The target is the flagellar protein FliL from an unclassified Burkholderia, possibly just one domain of it. The site is mostly a loop, bordered by a strand and part of a helix.

Target sequence: MLIWGGGGTVLLTALAAGGIWSYQNQAANTPHAAAPPAAADTHKYISVDRIVVMLRMPPDAGFVPPYVEETHYAVLDLVLKTTPAQEAMARAHIPLLRSIAVRVAARYTLEDVRRKNLSEISASLNRAFISSYKGRHVEMPFEKAMISRLLVE

Starting nanobody: QVQLVESGGGLVQAGDSLRLSCAASGLTVSDVNVGWFRQAPGREREFVASIRRSGTTTYGTDSVKGRFAISRDNAKNTMYLQMNSLKPEDTAVYYCAANVLLNPFRRKNYWGQGTQVTVSS

Here is the predicted structure of the unmutated complex.
Amino acid sequence: MLIWGGGGTVLLTALAAGGIWSYQNQAANTPHAAAPPAAADTHKYISVDRIVVMLRMPPDAGFVPPYVEETHYAVLDLVLKTTPAQEAMARAHIPLLRSIAVRVAARYTLEDVRRKNLSEISASLNRAFISSYKGRHVEMPFEKAMISRLLVE
Amino acid sequence: QVQLVESGGGLVQAGDSLRLSCAASGLTVSDVNVGWFRQAPGREREFVASIRRSGTTTYGTDSVKGRFAISRDNAKNTMYLQMNSLKPEDTAVYYCAANVLLNPFRRKNYWGQGTQVTVSS
């Protein structure tokens, strides 16, 4: 049974009171330190693969090698870090997340993507997601999105 | 329909000058990047010179930069390549090209049919 101890905020704590009690009774195979339920609320990871985005052309690029047409694109794979409780909602929102990701990435040129590191691109995506959910007055059903793959052509 | 038509090629002696012209229709030369390429027999087409919308010029090699000058006449919707101190290695078909931003994500080159420049001796 859950024990008092961290109402409303106890998502965090392994229900410290209950964890301590279980801790004392469950110290069978660990050297003296009963682990609280380690990661009892394990995260869920959702793949959002093959987000294809046309990249922006610089408005006044130099005249480059002779070819008939030039387009560039990026292929982006994301992983959403969520929880078992939020997983279903996060999956239902994947089309929204794809749309937001496309809009963010479509602002980049090929050179922008080549010069930026993944941290900068990831931060921009997460800011756009957070802003979108805040504007909709809906809780974001995942903690963050991580870039698992980025290819450019 | 975009059309680029070169003129002014021919057979000349080493050391001579030629001025190539490229008349454009279906686009405005001041609104796009325009330039010249050349292709010698058995070789790949190579960049010679360009002029951007801004007026900025770029040349393919230092040898060309010192001898060739690209310009445009917006009133005639025409681009020029002034070629001075011609050498036998300048012998090629010269192509006019326009590089056009069709939309924010797509760029296309339009090409003329080419004009032959032959430099003897």
């Amino acid at each position: 049974m859950l024990i008092w101890g961290g109402g409303g905020t106890v998502l965090l704590t392994a229900l410290a009171a209950g964890g301590i009690w279980s801790y004392q009774n469950q110290a069978a195979n660990t050297p003296h330190a009963a682990a609280p339920p380690a990661a009892a609320d394990t995260h869920k990871y959702i793949s959002v693969d093959r987000i294809v985005v046309m990249l922006r052309m610089p408005p006044d690029a130099g005249f480059v090698p002779p070819y008939v047409e030039e387009t560039h694109y990026a292929v982006l794979d994301l992983v959403l870090k969520t929880t078992p409780a939020q997983e279903a909602m996060a999956r239902a929102h994947i089309p929204l997340l794809r749309s937001i990701a496309v809009r963010v990435a479509a602002r980049y040129t090929l050179e922008d993507v080549r010069r930026k590191n993944l941290s900068e691109i990831s931060a921009s995506l997460n800011r756009a997601f957070i802003s979108s959910y805040k504007g909709r007055h809906v809780e974001m059903p995942f903690e963050k999105a991580m870039i698992s793959r980025l290819l450019v052509e | 329909q975009v059309q680029l038509v070169e003129s002014g090629g021919g057979l000349v002696q080493a050391g001579d000058s030629l001025r190539l012209s490229c008349a454009a229709s279906g686009l405005t030369v001041s609104d796009v990047n325009v330039g010249w390429f050349r292709q010698a027999p058995g070789r790949e087409r190579e960049f010679v010179a360009s002029i951007r919308r801004s007026g900025t010029t770029t040349y393919g090699t230092d040898s060309v930069k010192g001898r060739f000058a690209i310009s445009r006449d917006n009133a005639k919707n025409t681009m020029y390549l002034q070629m001075n101190s011609l050498k036998p290695e300048d012998t090629a078909v010269y192509y006019c090209a326009a590089n056009v931003l069709l939309n924010p994500f797509r760029r296309k080159n339009y090409w003329g049919q080419g004009t032959q420049v032959t430099v003897s001796s």

All three CDRs and some framework residues meet the target. Numbering runs sequentially along each chain, not by an antibody scheme. The structures and binding effects described here are all computed, and none has been measured.

## Candidate 1: F105Y

What does adding a hydroxyl in CDR3, through F105Y, do?

Prediction: The mutation is predicted to be tolerated, without gain, so the starting design remains the current lead. Both rings rest against target Met54, Leu55 and Arg56. Tyrosine adds a hydrogen bond to Arg56 but loses packing on target Ala106, while binder Asn109 stops packing on target Tyr67. These changes may cancel.

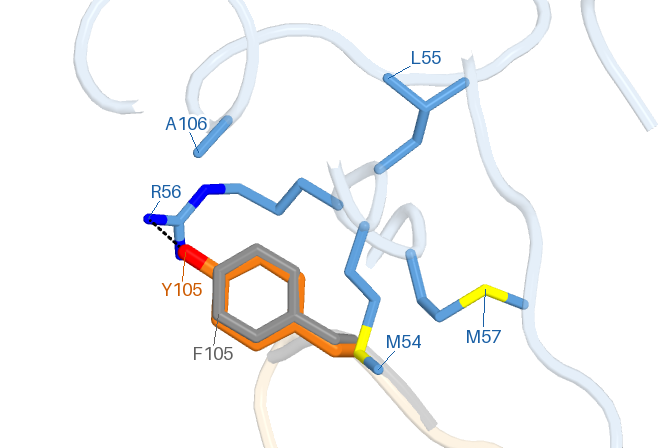
F105Y beside target Met54 to Met57 and Ala106, with the old side chain gray, the new one orange and target residues blue. Throughout, dashed lines are the polar contacts of just the one model drawn; some don't hold up in repeat predictions, and the text doesn't count them.

## Candidate 2: S50V, R106D, R107Y

How does S50V in CDR2 fare alongside R106D and R107Y in CDR3?

Prediction: The trio is predicted to impair binding and is dropped. In the lead, Ser50 touches target Phe63, Arg106 forms a salt bridge with target Glu69, and Arg107 contacts target Met57, Pro58 and Glu70. Aspartate might repel Glu69, but the new pose is uncertain and no mutation can be singled out.

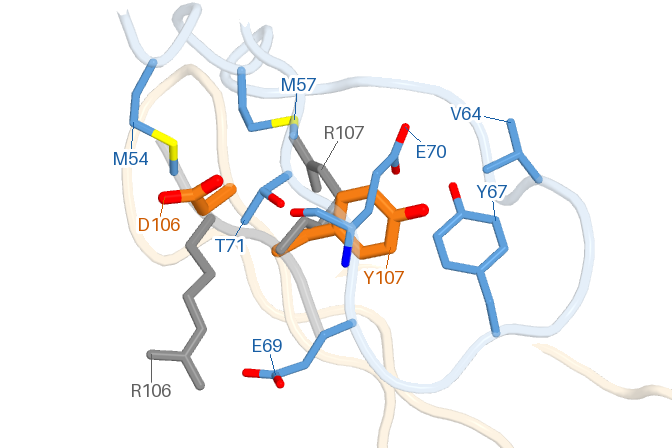
R107Y and R106D overlaid on the lead's pose, near target Met57, Glu69, Glu70 and Thr71.

## Candidate 3: F105N

Can a small polar amide replace the CDR3 ring, as in F105N?

Prediction: This candidate is expected to be a much weaker binder. No reliable pose emerges, but asparagine probably cannot cover the surface that Phe105 spans, from target Met54 and Leu55 to Arg56 and Ala106.

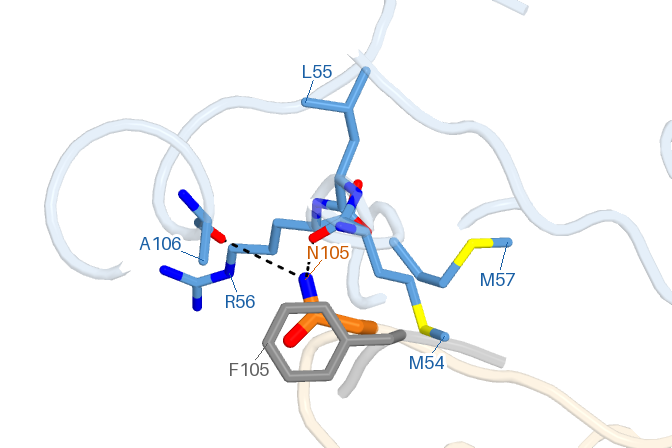
F105N with target Met54 to Met57 and Ala106.

## Candidate 4: F105L

What if that position stays hydrophobic, with F105L?

Prediction: Leucine is strongly disfavored by the calculation. Its placement is uncertain, yet the result suggests that the patch around target Leu55 needs more than greasiness, perhaps a broad, flat ring.

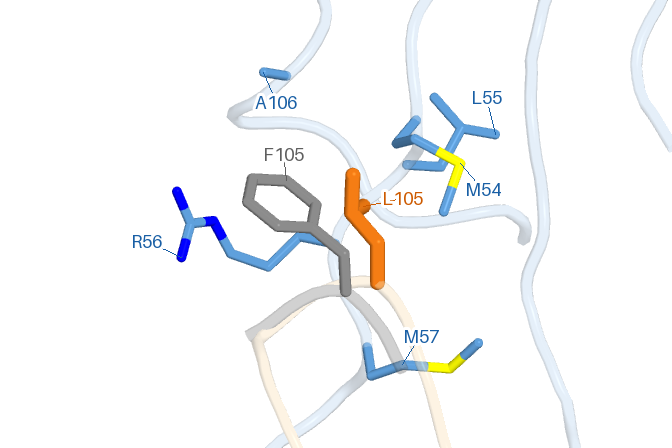
F105L overlaid on the lead's pose, beside target Met54 to Met57 and Ala106.

## Candidate 5: F105L, R107V, N109S

What follows from shrinking three CDR3 side chains with F105L, R107V and N109S?

Prediction: The set is predicted to be severely damaging, and no dependable pose results. Shorter residues could forfeit the hydrogen bonds from binder Arg107 and Asn109 to the backbones of target Pro58 and Tyr67. However, F105L alone already carries a large penalty.

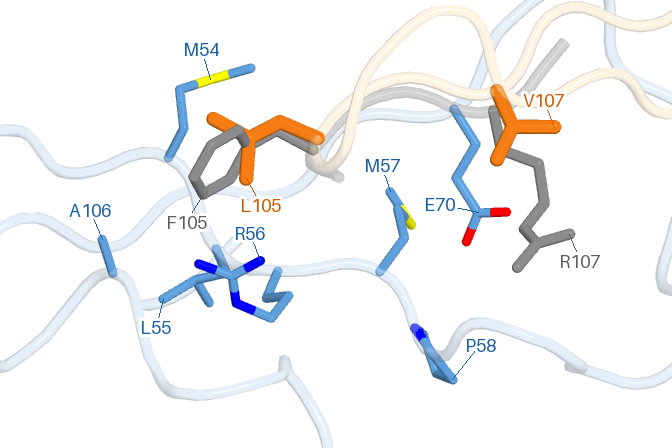
R107V and F105L overlaid on the lead's pose, near target Met54 to Pro58 and Glu70.

## Candidate 6: G35P, P104A, K108P

How do the proline changes G35P in CDR1, and P104A and K108P in CDR3, play out?

Prediction: Together they are predicted to impair binding greatly. In the lead, Gly35 grazes target Phe63, Pro104 shares a backbone hydrogen bond with target Met57, and Lys108 lies against target Val68 and Glu69. Proline restricts the backbone and could distort the fold, though without a trustworthy pose the cause stays open.

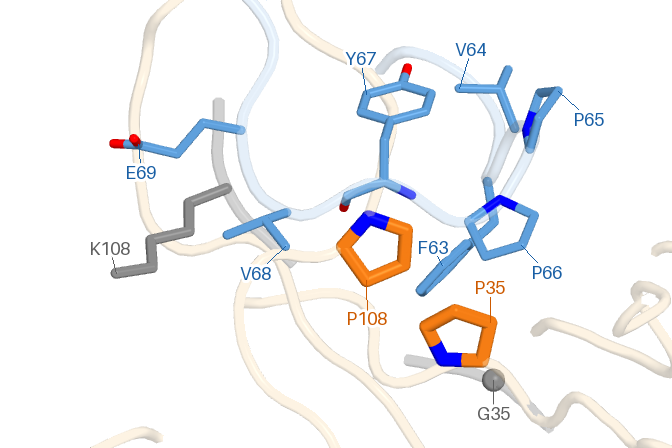
K108P and G35P overlaid on the lead's pose, along target Phe63 to Glu69.

## Candidate 7: F105M

Does a flexible hydrophobic chain, introduced by F105M, suit CDR3?

Prediction: A far weaker binder is expected. The complex cannot be modelled with confidence, but methionine, like leucine, lacks the flat face that Phe105 presents to target Met54, Leu55 and Arg56, which may explain the loss.

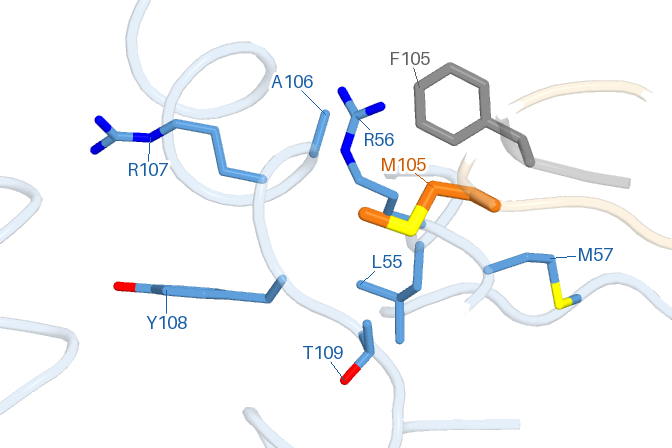
F105M overlaid on the lead's pose, near target Leu55 to Met57 and Ala106 to Thr109.

## Candidate 8: L101I

Does moving a side-chain branch, with L101I in CDR3, matter?

Prediction: The mutation is disfavored by the calculation. Binder Leu101 sits against target Met57. Isoleucine branches nearer the backbone and may fit there less well, although its pose is too uncertain to tell.

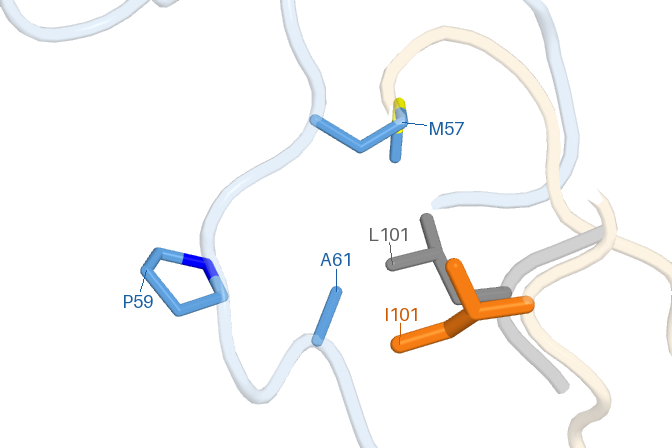
L101I with target Met57, Pro59 and Ala61.

## Candidate 9: R107H

What happens when R107H puts histidine into CDR3?

Prediction: It is predicted to be damaging. Binder Arg107 lies along target Met57 and hydrogen-bonds to the backbone of target Pro58. Histidine, shorter and mostly neutral, may be unable to do both, but no firm pose confirms this.

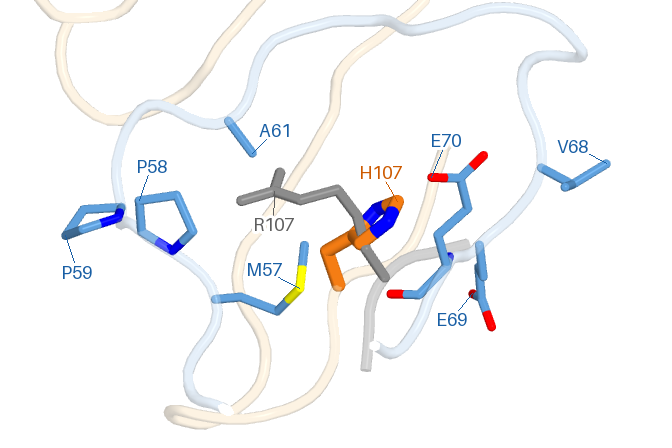
R107H with target Met57, Pro58, Pro59 and Glu70.

## Candidate 10: R53V

How does CDR2 respond to losing a charge through R53V?

Prediction: Valine is predicted to be tolerated, and the current lead stays. The hydrogen bond from binder Arg53 to the backbone of target Pro59 disappears, and valine finds no lasting contact. That bond apparently contributes little.

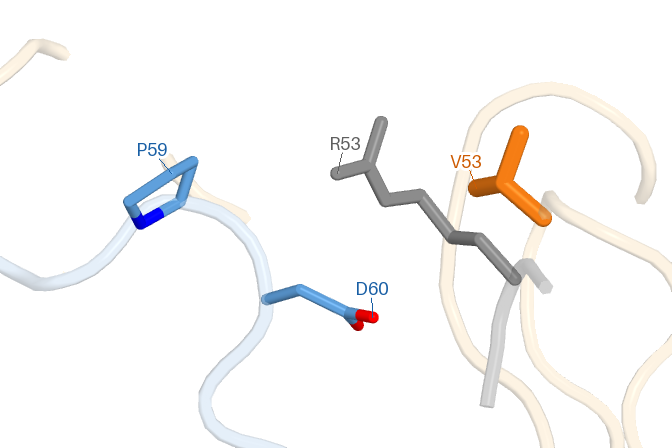
R53V with target Pro59 and Asp60.

## Candidate 11: R52Y, K108W, N109Y

What comes of adding aromatics, with R52Y in CDR2 and K108W and N109Y in CDR3?

Prediction: The calculation heavily disfavors this combination. The original residues engage target Asp60 and the stretch from Tyr67 to Glu69. Bulky rings might crowd these contacts, but the pose is unresolved and the three effects cannot be separated.

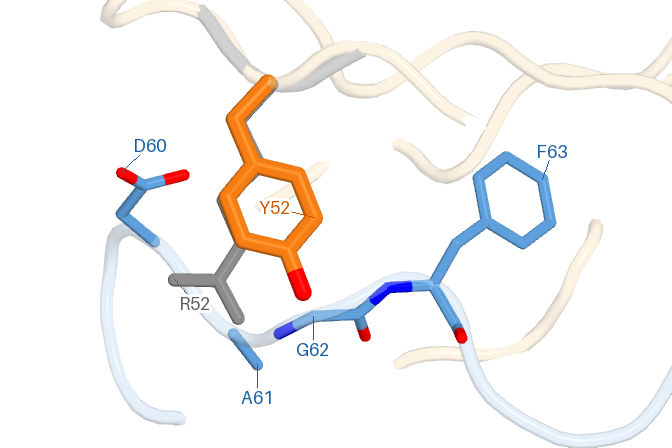
R52Y overlaid on the lead's pose, beside target Asp60 to Phe63.

## Candidate 12: N33T

What does exchanging small polar residues, with N33T in CDR1, bring?

Prediction: N33T is predicted to improve binding, and this candidate becomes the current lead. Threonine keeps the hydrogen bond to the backbone of target Ala61 and adds packing on target Phe63, plausibly because it offers both a hydroxyl and a methyl. Binder Arg53 and Ser54 gain hydrogen bonds to target Asp60, while Arg53 releases target Pro59 and binder Lys108 loses its packing.

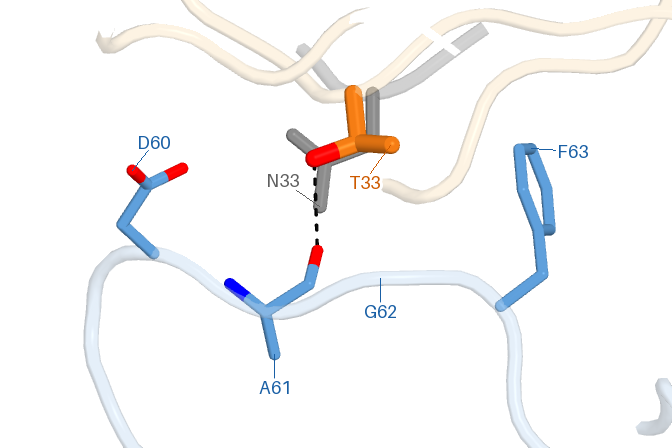
N33T with target Asp60 to Phe63.

## Candidate 13: N99R

With Thr33 in place, how does N99R in CDR3 fare?

Prediction: It is predicted to be advantageous and is carried forward. Like asparagine, arginine touches target Phe63, but it also hydrogen-bonds to the backbone of target Gly62 and forms a salt bridge with target Glu70. Its reach and charge seem to outweigh the contacts that binder Arg107 loses with target Met57, Pro59 and Glu70.

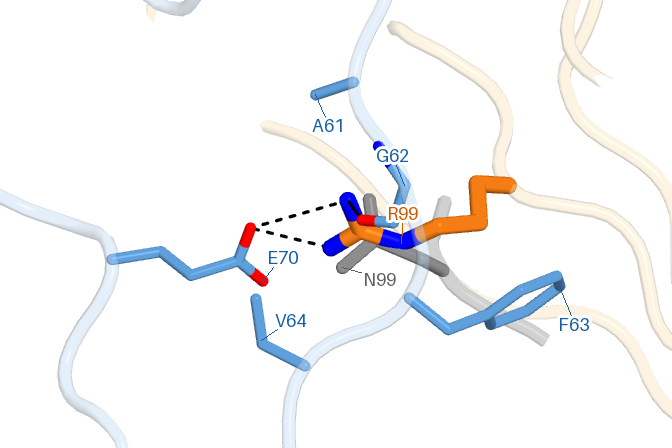
N99R with target Gly62, Phe63 and Glu70.

## Candidate 14: F105L

How does F105L behave in a lead carrying Thr33 and Arg99?

Prediction: It is again predicted to impair binding severely, and is discarded. Leucine holds on to target Met54 but loses Leu55, Arg56 and Ala106, supporting the idea that the ring's breadth matters. Binder Arg99 and Arg107 also lose hydrogen bonds to the target backbone, though Arg107 gains a salt bridge with target Glu70.

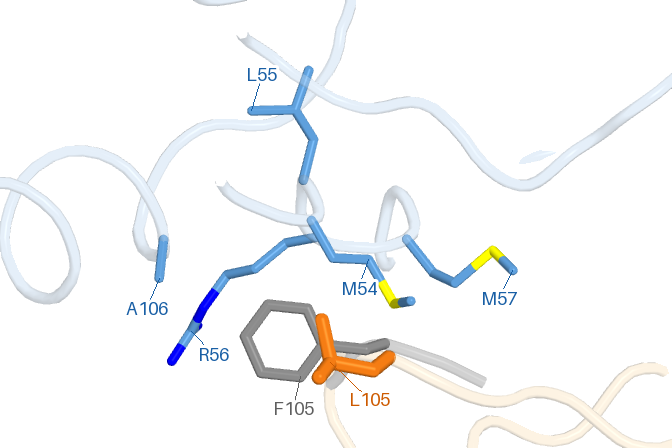
F105L with target Met54 to Met57 and Ala106.

## Candidate 15: R53Q, F105Y, R106Y

What results from combining R53Q in CDR2 with F105Y and R106Y in CDR3?

Prediction: This candidate is expected to be a stronger binder and becomes the current lead. Tyr105 still covers target Met54, Leu55 and Arg56, and trades packing on target Ala106 for a hydrogen bond to its backbone. Gln53 preserves the contacts with target Asp60, while Tyr106, like the arginine it replaces, only brushes target Met57. Binder Arg52 gains a salt bridge with Asp60 and packing on target Gly62. F105Y alone is neutral in the starting design, and no single mutation can take the credit here.

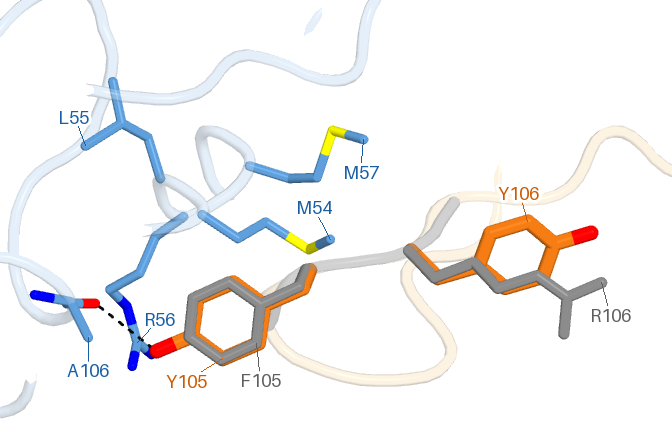
F105Y and R106Y with target Met54 to Met57 and Ala106.

## What the predictions favor

Candidate 15 is the best overall, carrying N33T, R53Q, N99R, F105Y and R106Y. It is predicted to bind far better than the starting design, with a confidently modelled interface.

Final sequence: QVQLVESGGGLVQAGDSLRLSCAASGLTVSDVTVGWFRQAPGREREFVASIRQSGTTTYGTDSVKGRFAISRDNAKNTMYLQMNSLKPEDTAVYYCAARVLLNPYYRKNYWGQGTQVTVSS

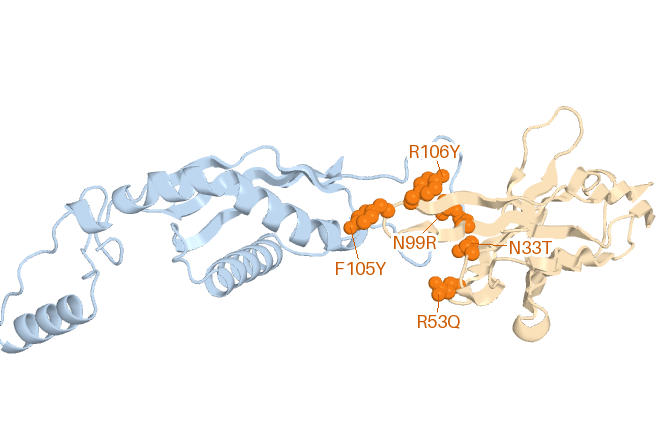
The final complex, with the target pale blue, the binder pale orange and side chains that differ from the start as orange spheres.

The predictions favor an aromatic ring at binder position 105, either phenylalanine or tyrosine, spread across target Met54 to Arg56. They also favor surrounding target Phe63 with binder Thr33, Phe37, Ser50, Ala97 and Arg99. Position 33 suits a small residue that both packs and hydrogen-bonds, and position 99 a long, positive one that reaches target Glu70. Binder Leu101 and Arg107 cover target Met57, and binder Arg52 pairs with target Asp60, while position 53 accepts varied side chains.

The calculations argue against asparagine, leucine or methionine at 105, isoleucine at 101 and histidine at 107. They also disfavor the combinations that bring prolines to 35 and 108, aspartate to 106, or aromatics to 52, 108 and 109, although those mutations are untested individually.